The starting design was an antibody Fv, a heavy chain (HC) paired with a light chain (LC), set against a DUF4314 domain-containing protein.

Target sequence: MKPISKERLAHLRKQYPAGARVQLLWMDDMQAPPTGTKGTVWGVDDTGSIMVQWDNGSSLNVVYGIDSCKVIDEKSREEA

Starting design: VH: QVQLVQSGAEVKKPGSSVKVSCKASGGTFSRSGVSWVRQAPGQGLEWMGGILTLSGTTNYAQKFQGRVTITADESTSTAYMELSSLRSEDTAVYYCARPDIFTDEISVIWGQGTMVTVSS VL: DIQMTQSPSTLSASVGDRVTITCRASRDIYESLAWYQQKPGKAPKLLIYLADDLKSGVPSRFSGSGSGTEFTLTISSLQPDDFATYYCQQHLSAIDWTFGGGTKVEIK

Here is the predicted structure of the unmutated complex.
Amino acid sequence: MKPISKERLAHLRKQYPAGARVQLLWMDDMQAPPTGTKGTVWGVDDTGSIMVQWDNGSSLNVVYGIDSCKVIDEKSREEA
Amino acid sequence: QVQLVQSGAEVKKPGSSVKVSCKASGGTFSRSGVSWVRQAPGQGLEWMGGILTLSGTTNYAQKFQGRVTITADESTSTAYMELSSLRSEDTAVYYCARPDIFTDEISVIWGQGTMVTVSS
Amino acid sequence: DIQMTQSPSTLSASVGDRVTITCRASRDIYESLAWYQQKPGKAPKLLIYLADDLKSGVPSRFSGSGSGTEFTLTISSLQPDDFATYYCQQHLSAIDWTFGGGTKVEIK
């Protein structure tokens, strides 16, 4: 795999900030959550992997260039 | 911009095998899975199997288990589907399909299809 | 293997009609259901993914609904370009797909 460029990494971090809600579109892993599983981003590591806590309990990363997810318009539950 | 170009049409005898290739070209490549789908004349779409190209892991539909072998060669960006013990009912157009993962929606790129005719 | 049962197999309709096609999965597939359109001699075209997400560039008269095991594709006002065969497809994982049997939408 090619190292991620600084420009791409900066773009990913802007696109996937901590707390963002995402939905899985594609993952090249037999242990992947079902397509469409939702999760919360907690960061983007230095390799460009999007670190997600999936609602089904999985913590598999979305690997840039291999897997894909989309940001969804779903608010995190607010504290009362 | 990524295109999937499949090998040309084939005429095969019953009992033989066919190997169809699917080469990715143009645009930005992704290291993603490839699925194979066939369609007999006048019939519906039928998923045969797929491969996760990074790990080499394959999964086959139960109907084709034991007759189909799907492989990939990442150095040439080419996937292959081989179907053995051909019968007349295997006459179909065979498609390869792969995700376009550089979008924020599910997007699938299809090859042009390869006609395989099985006749004596 | 997950079974996908699609109905009807053939549907006759006129331009302007509301068209509804249904698809049933043999087990819970959550929202992992796509709808494809196919015209003769062409590869299938993806219309809807994740049950109700419309692909960019697809006209808004197309919509999807459902979750779990029951799903519906609706064309609110059929247009001449919409006479085609439609397939549902479960897409739970990257290499675990199943297509429904198809619905041919014909001009009445």

Every structure and binding outcome here comes from a model's predictions, and none was measured experimentally. Numbering runs sequentially along each chain. Binder residues are marked HC or LC, and unmarked residues belong to the target.

CDR-H3 lay against the target's strand residues L25 and W26 and reached G65, I66 and S68. CDR-H2 covered the loop from D28 to M30. The light chain gathered around P34 and T35, extended to W26 and M30 through CDR-L3, and formed a salt bridge to K70. Each mutant was built on the incumbent, the best design so far, and compared with it.

The first mutant was LC S32N, in CDR-L1, where the serine hydrogen-bonded to the backbone of T35. By the model, it was less likely to bind than the starting design. The asparagine kept the bond and added packing on T35, but LC W97 lost contact with W26. The larger side chain may have nudged the light chain out of position.

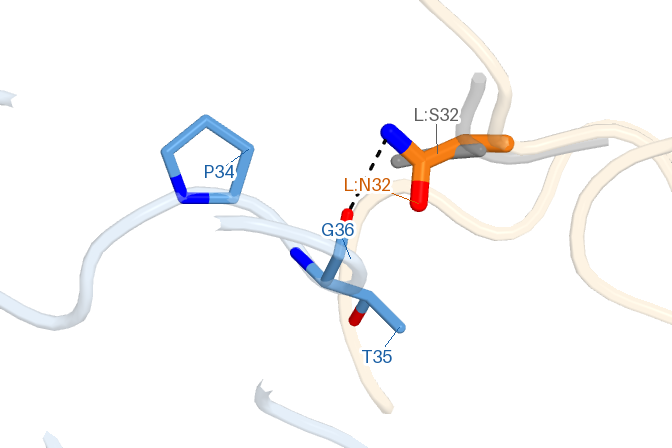
LC S32N beside P34, T35 and G36, with the old side chain gray, the new one orange and target residues blue. Only one of the repeated predictions is pictured each time, with dashes for its possible hydrogen bonds; the discussion ignores those that don't recur across predictions.

HC I106V shortened a CDR-H3 side chain that rested on L25. The model judged this mutant less likely to bind. Valine touched both L25 and W26, yet HC L52 came away from D29 and M30, and LC W97 from W26. A local gain seems to have been paid for elsewhere in the interface.

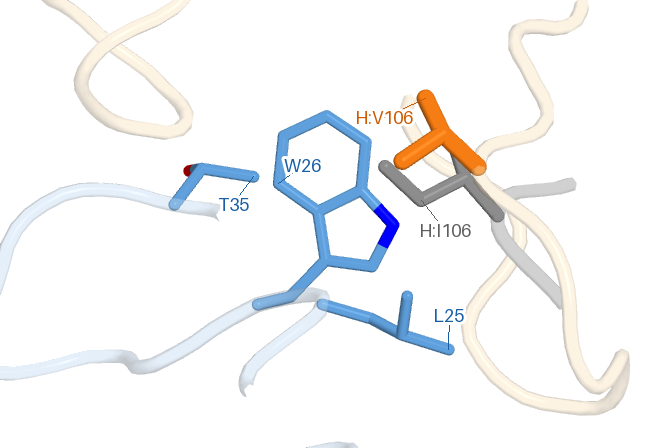
HC I106V with target residues L25, W26 and T35.

HC L52A was paired with HC E105A. The leucine, in CDR-H2, lay across D28, D29 and M30, while the CDR-H3 glutamate only grazed L25. This mutant was far less likely to bind, by the model, which could not place it on the target with confidence. Removing the leucine's broad nonpolar surface is the more obvious explanation, but neither substitution was tested alone.

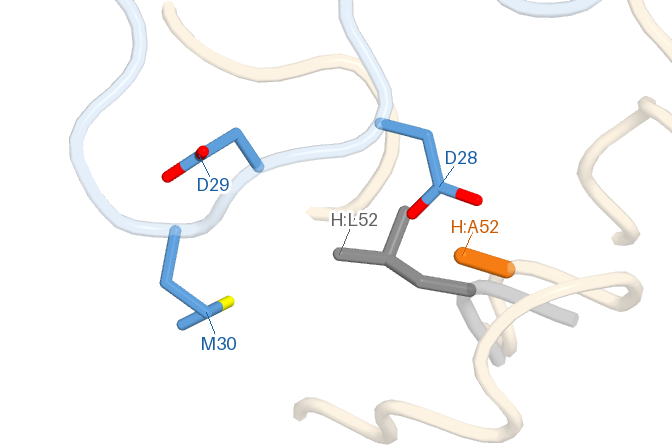
HC L52A with target residues D28, D29 and M30.

LC S32N returned alongside LC A94P, changing both the serine bonded to T35 and a CDR-L3 alanine that sat against W26. Predicted binding became far less likely, and no reliable pose emerged. Since LC S32N alone had cost less, the proline apparently added to the damage, by itself or in combination, perhaps by constraining the loop's backbone.

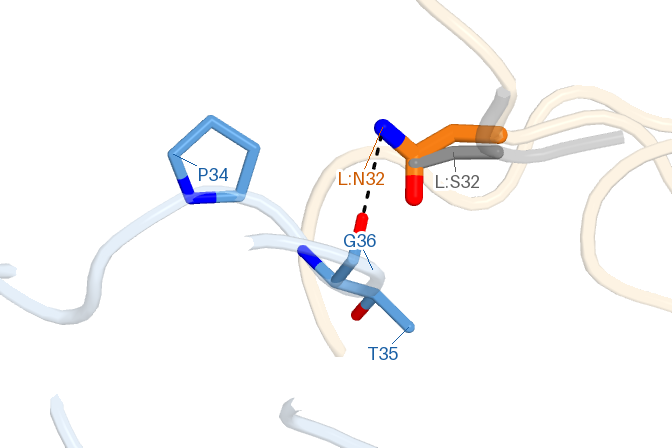
LC S32N, from the mutant also carrying LC A94P, with P34, T35 and G36.

Next came HC G33I with LC L92I. The CDR-H1 glycine lay at the fringe of W26 and D28, and the CDR-L3 leucine used its backbone to hydrogen-bond with T35. The model found the pair about as likely to bind as the incumbent, and it was not kept. HC I33 packed on W26, LC I92 kept the bonds and met P34, and LC Y49 gained a hydrogen bond to K70. However, HC L52 lost D29 and M30, so gains and losses may have cancelled.

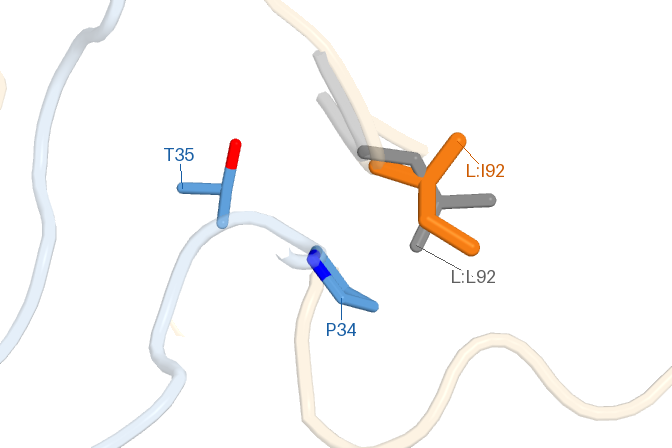
LC L92I with target residues P34 and T35.

HC T103W put a large aromatic ring in place of a CDR-H3 threonine that scarcely reached L25. The result was less likely to bind, by the model. Tryptophan only brushed L25 and S68, and its neighbor HC F102 lost contact with G65. The added bulk probably disturbed the loop without finding a surface of its own.

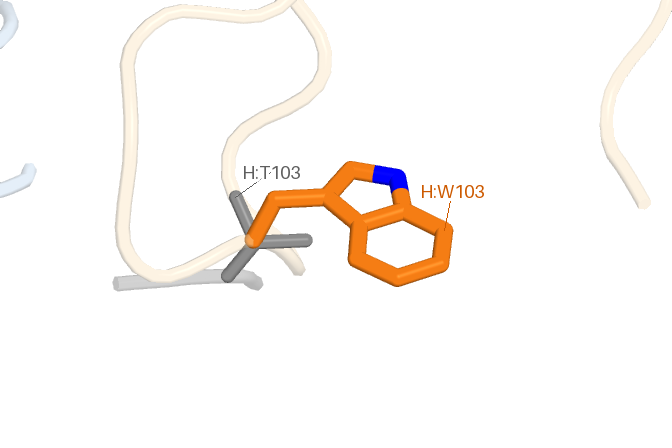
HC T103W, with no target residue close enough to be drawn.

HC S32G removed a CDR-H1 side chain in glancing contact with W26, D28 and I66. The predicted likelihood of binding was essentially unchanged, and the starting design remained the incumbent. Glycine still skirted W26 and D28, while LC W97 lost its packing on W26. The serine appeared to contribute little in this arrangement.

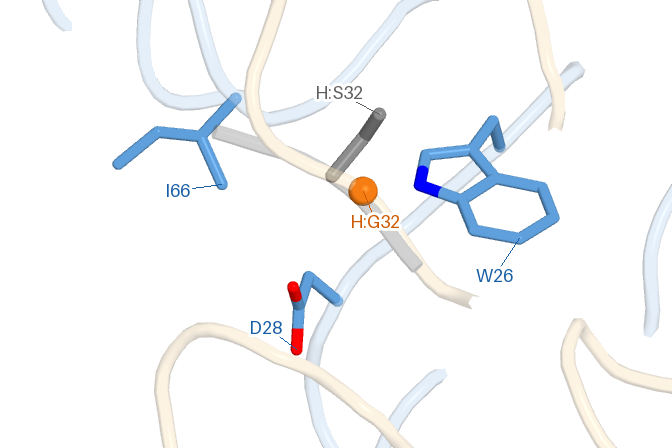
HC S32G with target residues W26, D28 and I66.

In CDR-L3, LC H91A replaced a histidine that packed on T35 and bonded to it through the main chain. By the model, binding became less likely. Alanine preserved the hydrogen bond but lost the packing, which suggests that the ring itself was useful.

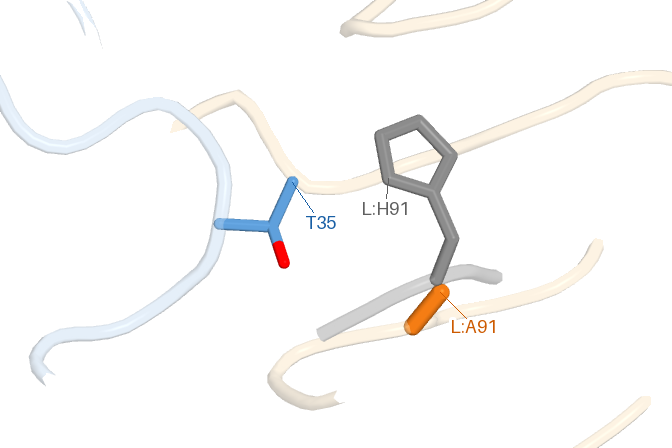
LC H91A with target residue T35.

LC H91T and LC L92P then changed two adjacent residues whose backbones bonded to T35. This mutant was predicted to be less likely to bind. The hydrogen bonds survived, but LC T91 did not pack on T35, and both HC I101 and LC W97 lost W26. That fits a need for the histidine ring, although the proline's share could not be separated.

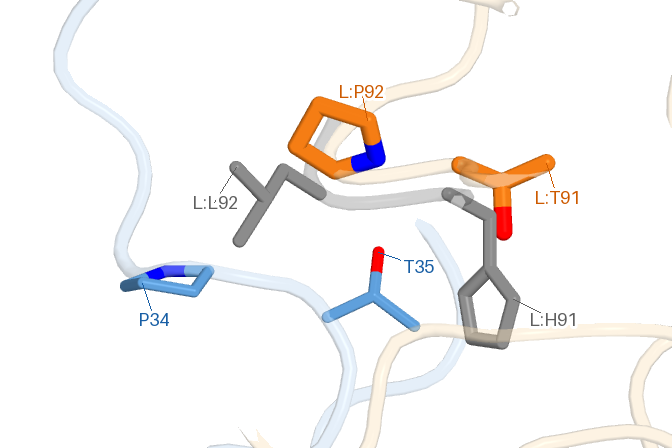
LC H91T and LC L92P with target residues P34 and T35.

HC T53L altered a CDR-H2 threonine that only just reached D28. It was about as likely to bind as the incumbent, by the model, and was set aside. Leucine remained just as peripheral. The backbone of HC L54 gained a hydrogen bond to D28, evidently too little to matter by itself.

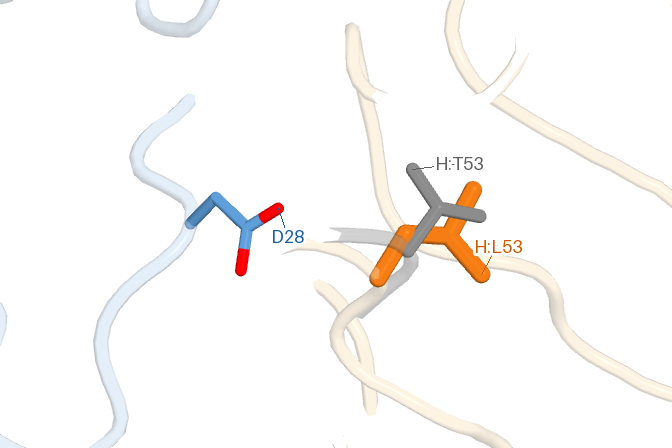
HC T53L with target residue D28.

HC I101V trimmed a methyl group from a CDR-H3 residue nestled among W26, G65, I66 and S68. The model rated this mutant more likely to bind, and it became the incumbent. Valine kept those contacts and added D67, while HC S32 formed hydrogen bonds to W26 and the backbone of I66. The smaller side chain probably let the heavy chain settle closer.

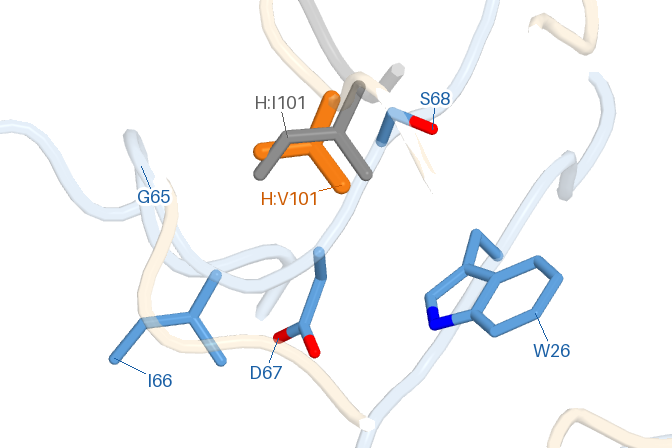
HC I101V with target residues W26, G65, I66, D67 and S68.

With HC V101 in place, LC L92N made a polar residue of the leucine whose backbone bonded to T35. The mutant was less likely to bind, by the model. Those bonds remained, HC R31 met M1, and HC I106 and HC V108 met W26, but HC S32 lost its bond to W26. The position may prefer a nonpolar side chain, though its own contacts did not explain the result.

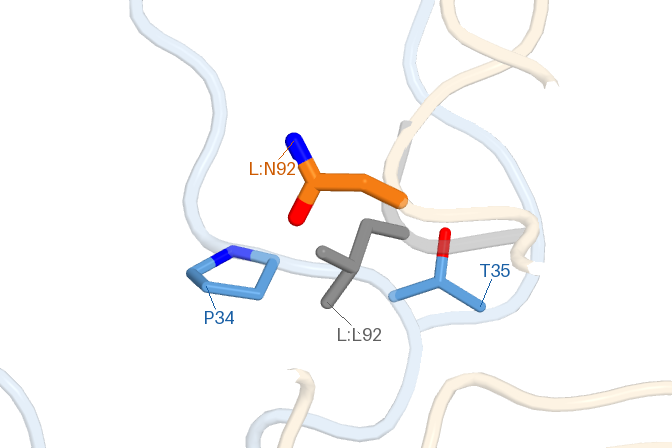
LC L92N with target residues P34 and T35.

HC F102E put a negative charge in CDR-H3, where the incumbent's phenylalanine lay against Y64 and G65. Binding was predicted to be less likely. Glutamate made no lasting contact, and the bond from HC S32 to W26 disappeared, although HC I106 gained packing on W26. A carboxylate, which favors water, was probably a poor replacement for a flat ring on this patch.

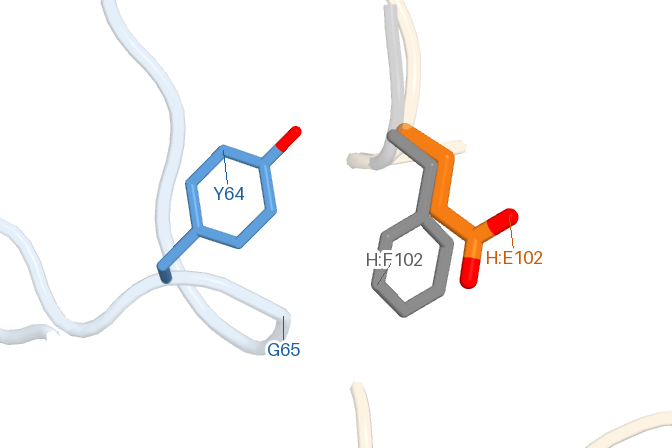
HC F102E with target residues Y64 and G65.

HC S32R was combined with HC T57V. The serine was now bonded to W26 and the I66 backbone, and the CDR-H2 threonine rested on M30. By the model, the pair was less likely to bind. HC V57 still touched M30, and HC R32 kept the I66 bond but only packed on W26. HC V101 shifted from G65, I66 and D67 toward L25, and HC D104 met K70. The long arginine may have displaced CDR-H3, but it was not tested alone.

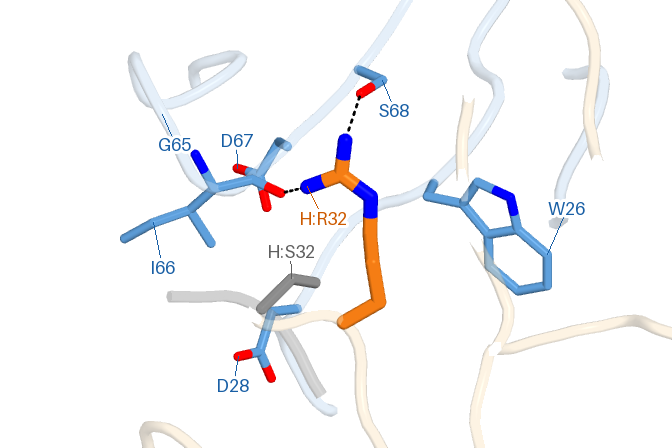
HC S32R with target residues W26, D28, G65, I66, D67 and S68.

LC D53G removed the CDR-L2 aspartate that formed the salt bridge with K70. The model found this mutant less likely to bind. Glycine had no stable contact with the target, and HC S32 again lost its bond to W26. The missing charge pair was the likeliest cause.

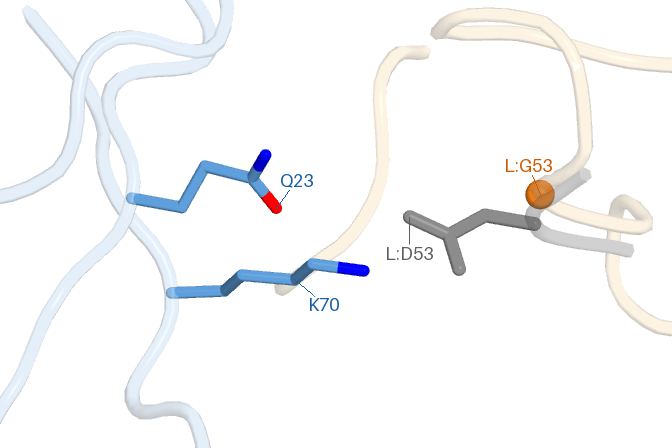
LC D53G with target residues Q23 and K70.

At the base of CDR-H3, HC P99V replaced a proline that packed on W26. This left the design less likely to bind, by the model. Valine still touched W26, HC R31 reached I66 and HC I106 reached W26, but HC S32 lost its bonds to both W26 and I66. Proline's rigidity may have helped hold the neighboring loops in register.

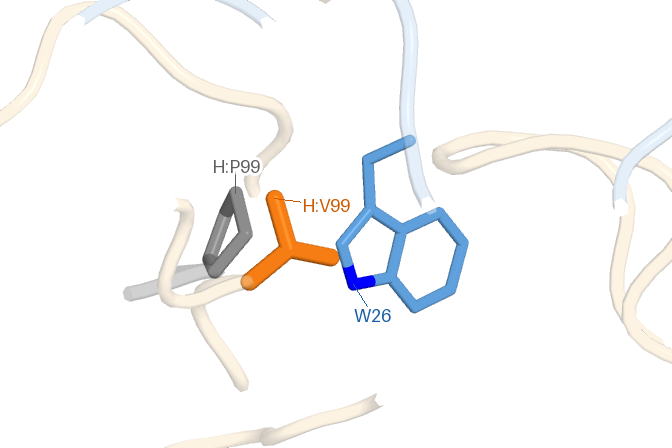
HC P99V with target residue W26.

HC L54R and HC I106Y were made together, replacing a CDR-H2 leucine on I66 and the CDR-H3 isoleucine on L25. The mutant was predicted to be more likely to bind and took over as the incumbent. Arginine kept the I66 packing, and tyrosine covered L25 and W26. Reaching W26 had not been enough for HC I106V, so the ring's larger surface may have mattered, or the new positive charge near acidic D28. Neither substitution could be credited alone.

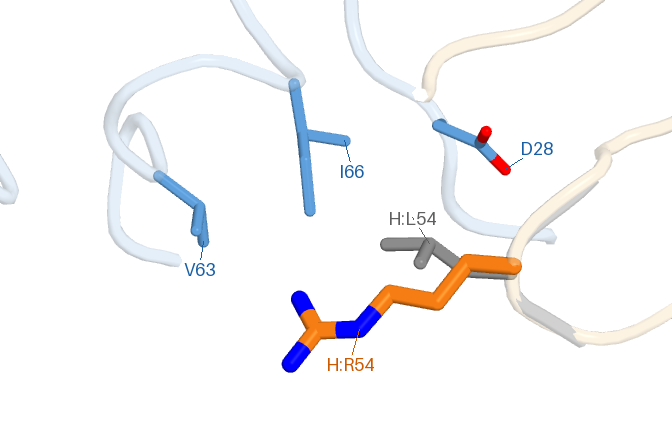
HC L54R with target residues D28, V63 and I66.

On that background, HC T53Y enlarged the CDR-H2 threonine that lay at the edge of D28. By the model, this mutant was more likely to bind, and it was kept. Tyrosine packed on I66 and bonded to D28 through its backbone. Next door, HC R54 gained a salt bridge with D28 and hydrogen bonds involving each residue's backbone. The ring may have braced the loop so that the arginine could engage. Leucine had made little difference here, but it was tried before the arginine was present.

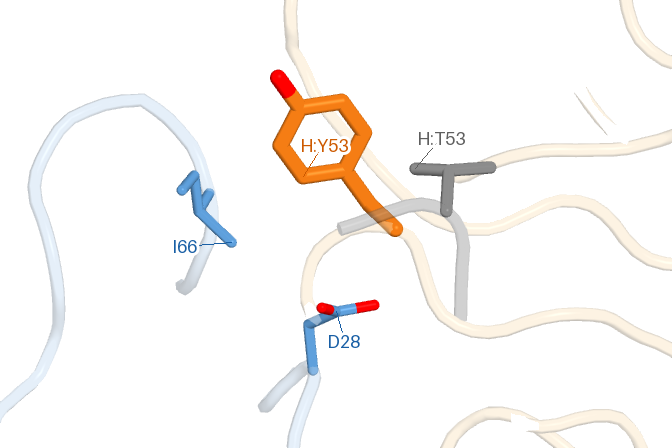
HC T53Y with target residues D28 and I66.

This last incumbent was the best design overall, carrying HC T53Y, HC L54R, HC I101V and HC I106Y with an unchanged light chain. By the model, it was far more likely to bind than the starting design, and its interface was predicted with confidence.

Final design: VH: QVQLVQSGAEVKKPGSSVKVSCKASGGTFSRSGVSWVRQAPGQGLEWMGGILYRSGTTNYAQKFQGRVTITADESTSTAYMELSSLRSEDTAVYYCARPDVFTDEYSVIWGQGTMVTVSS VL: DIQMTQSPSTLSASVGDRVTITCRASRDIYESLAWYQQKPGKAPKLLIYLADDLKSGVPSRFSGSGSGTEFTLTISSLQPDDFATYYCQQHLSAIDWTFGGGTKVEIK

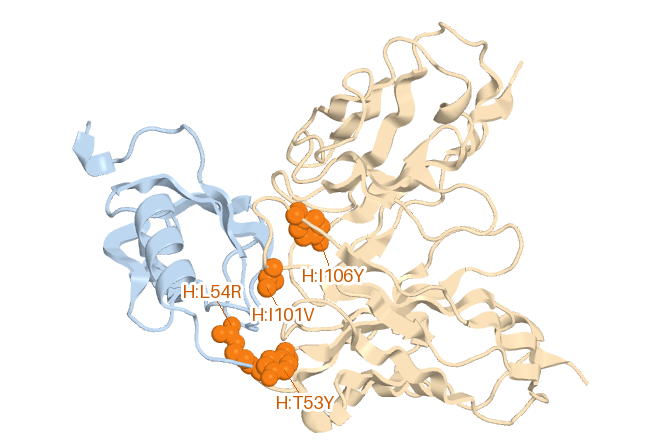
The whole final complex, with the target pale blue, the binder pale orange and side chains that differ from the start as orange spheres.

For this target, the predictions favor a snug, largely nonpolar cover over W26, supplied by HC P99, HC V101, LC A94 and LC W97. Valine suited HC 101 better than isoleucine. Aromatic rings lay on either side, HC F102 on Y64 and G65, and HC Y106 on L25, though that tyrosine was never tested alone. At the loop from D28 to M30, the predictions favor keeping HC L52 and placing tyrosine at HC 53 beside arginine at HC 54. Both of the latter packed on I66, and in the final complex the arginine formed salt bridges with D28 and D67.

In the light chain, the predictions favor serine at LC 32 and the backbones of LC 91 and LC 92 for hydrogen bonding to T35, with histidine at LC 91 for packing and a nonpolar residue such as leucine at LC 92. An acid at LC 53 suits K70. They disfavor shrinking HC 106, putting an acid at HC 102 or a tryptophan at HC 103, and replacing HC P99. Prolines in CDR-L3 and arginine at HC 32 also call for caution, though they appeared only in paired substitutions. Added contacts were often no help to predicted binding when existing ones were lost elsewhere.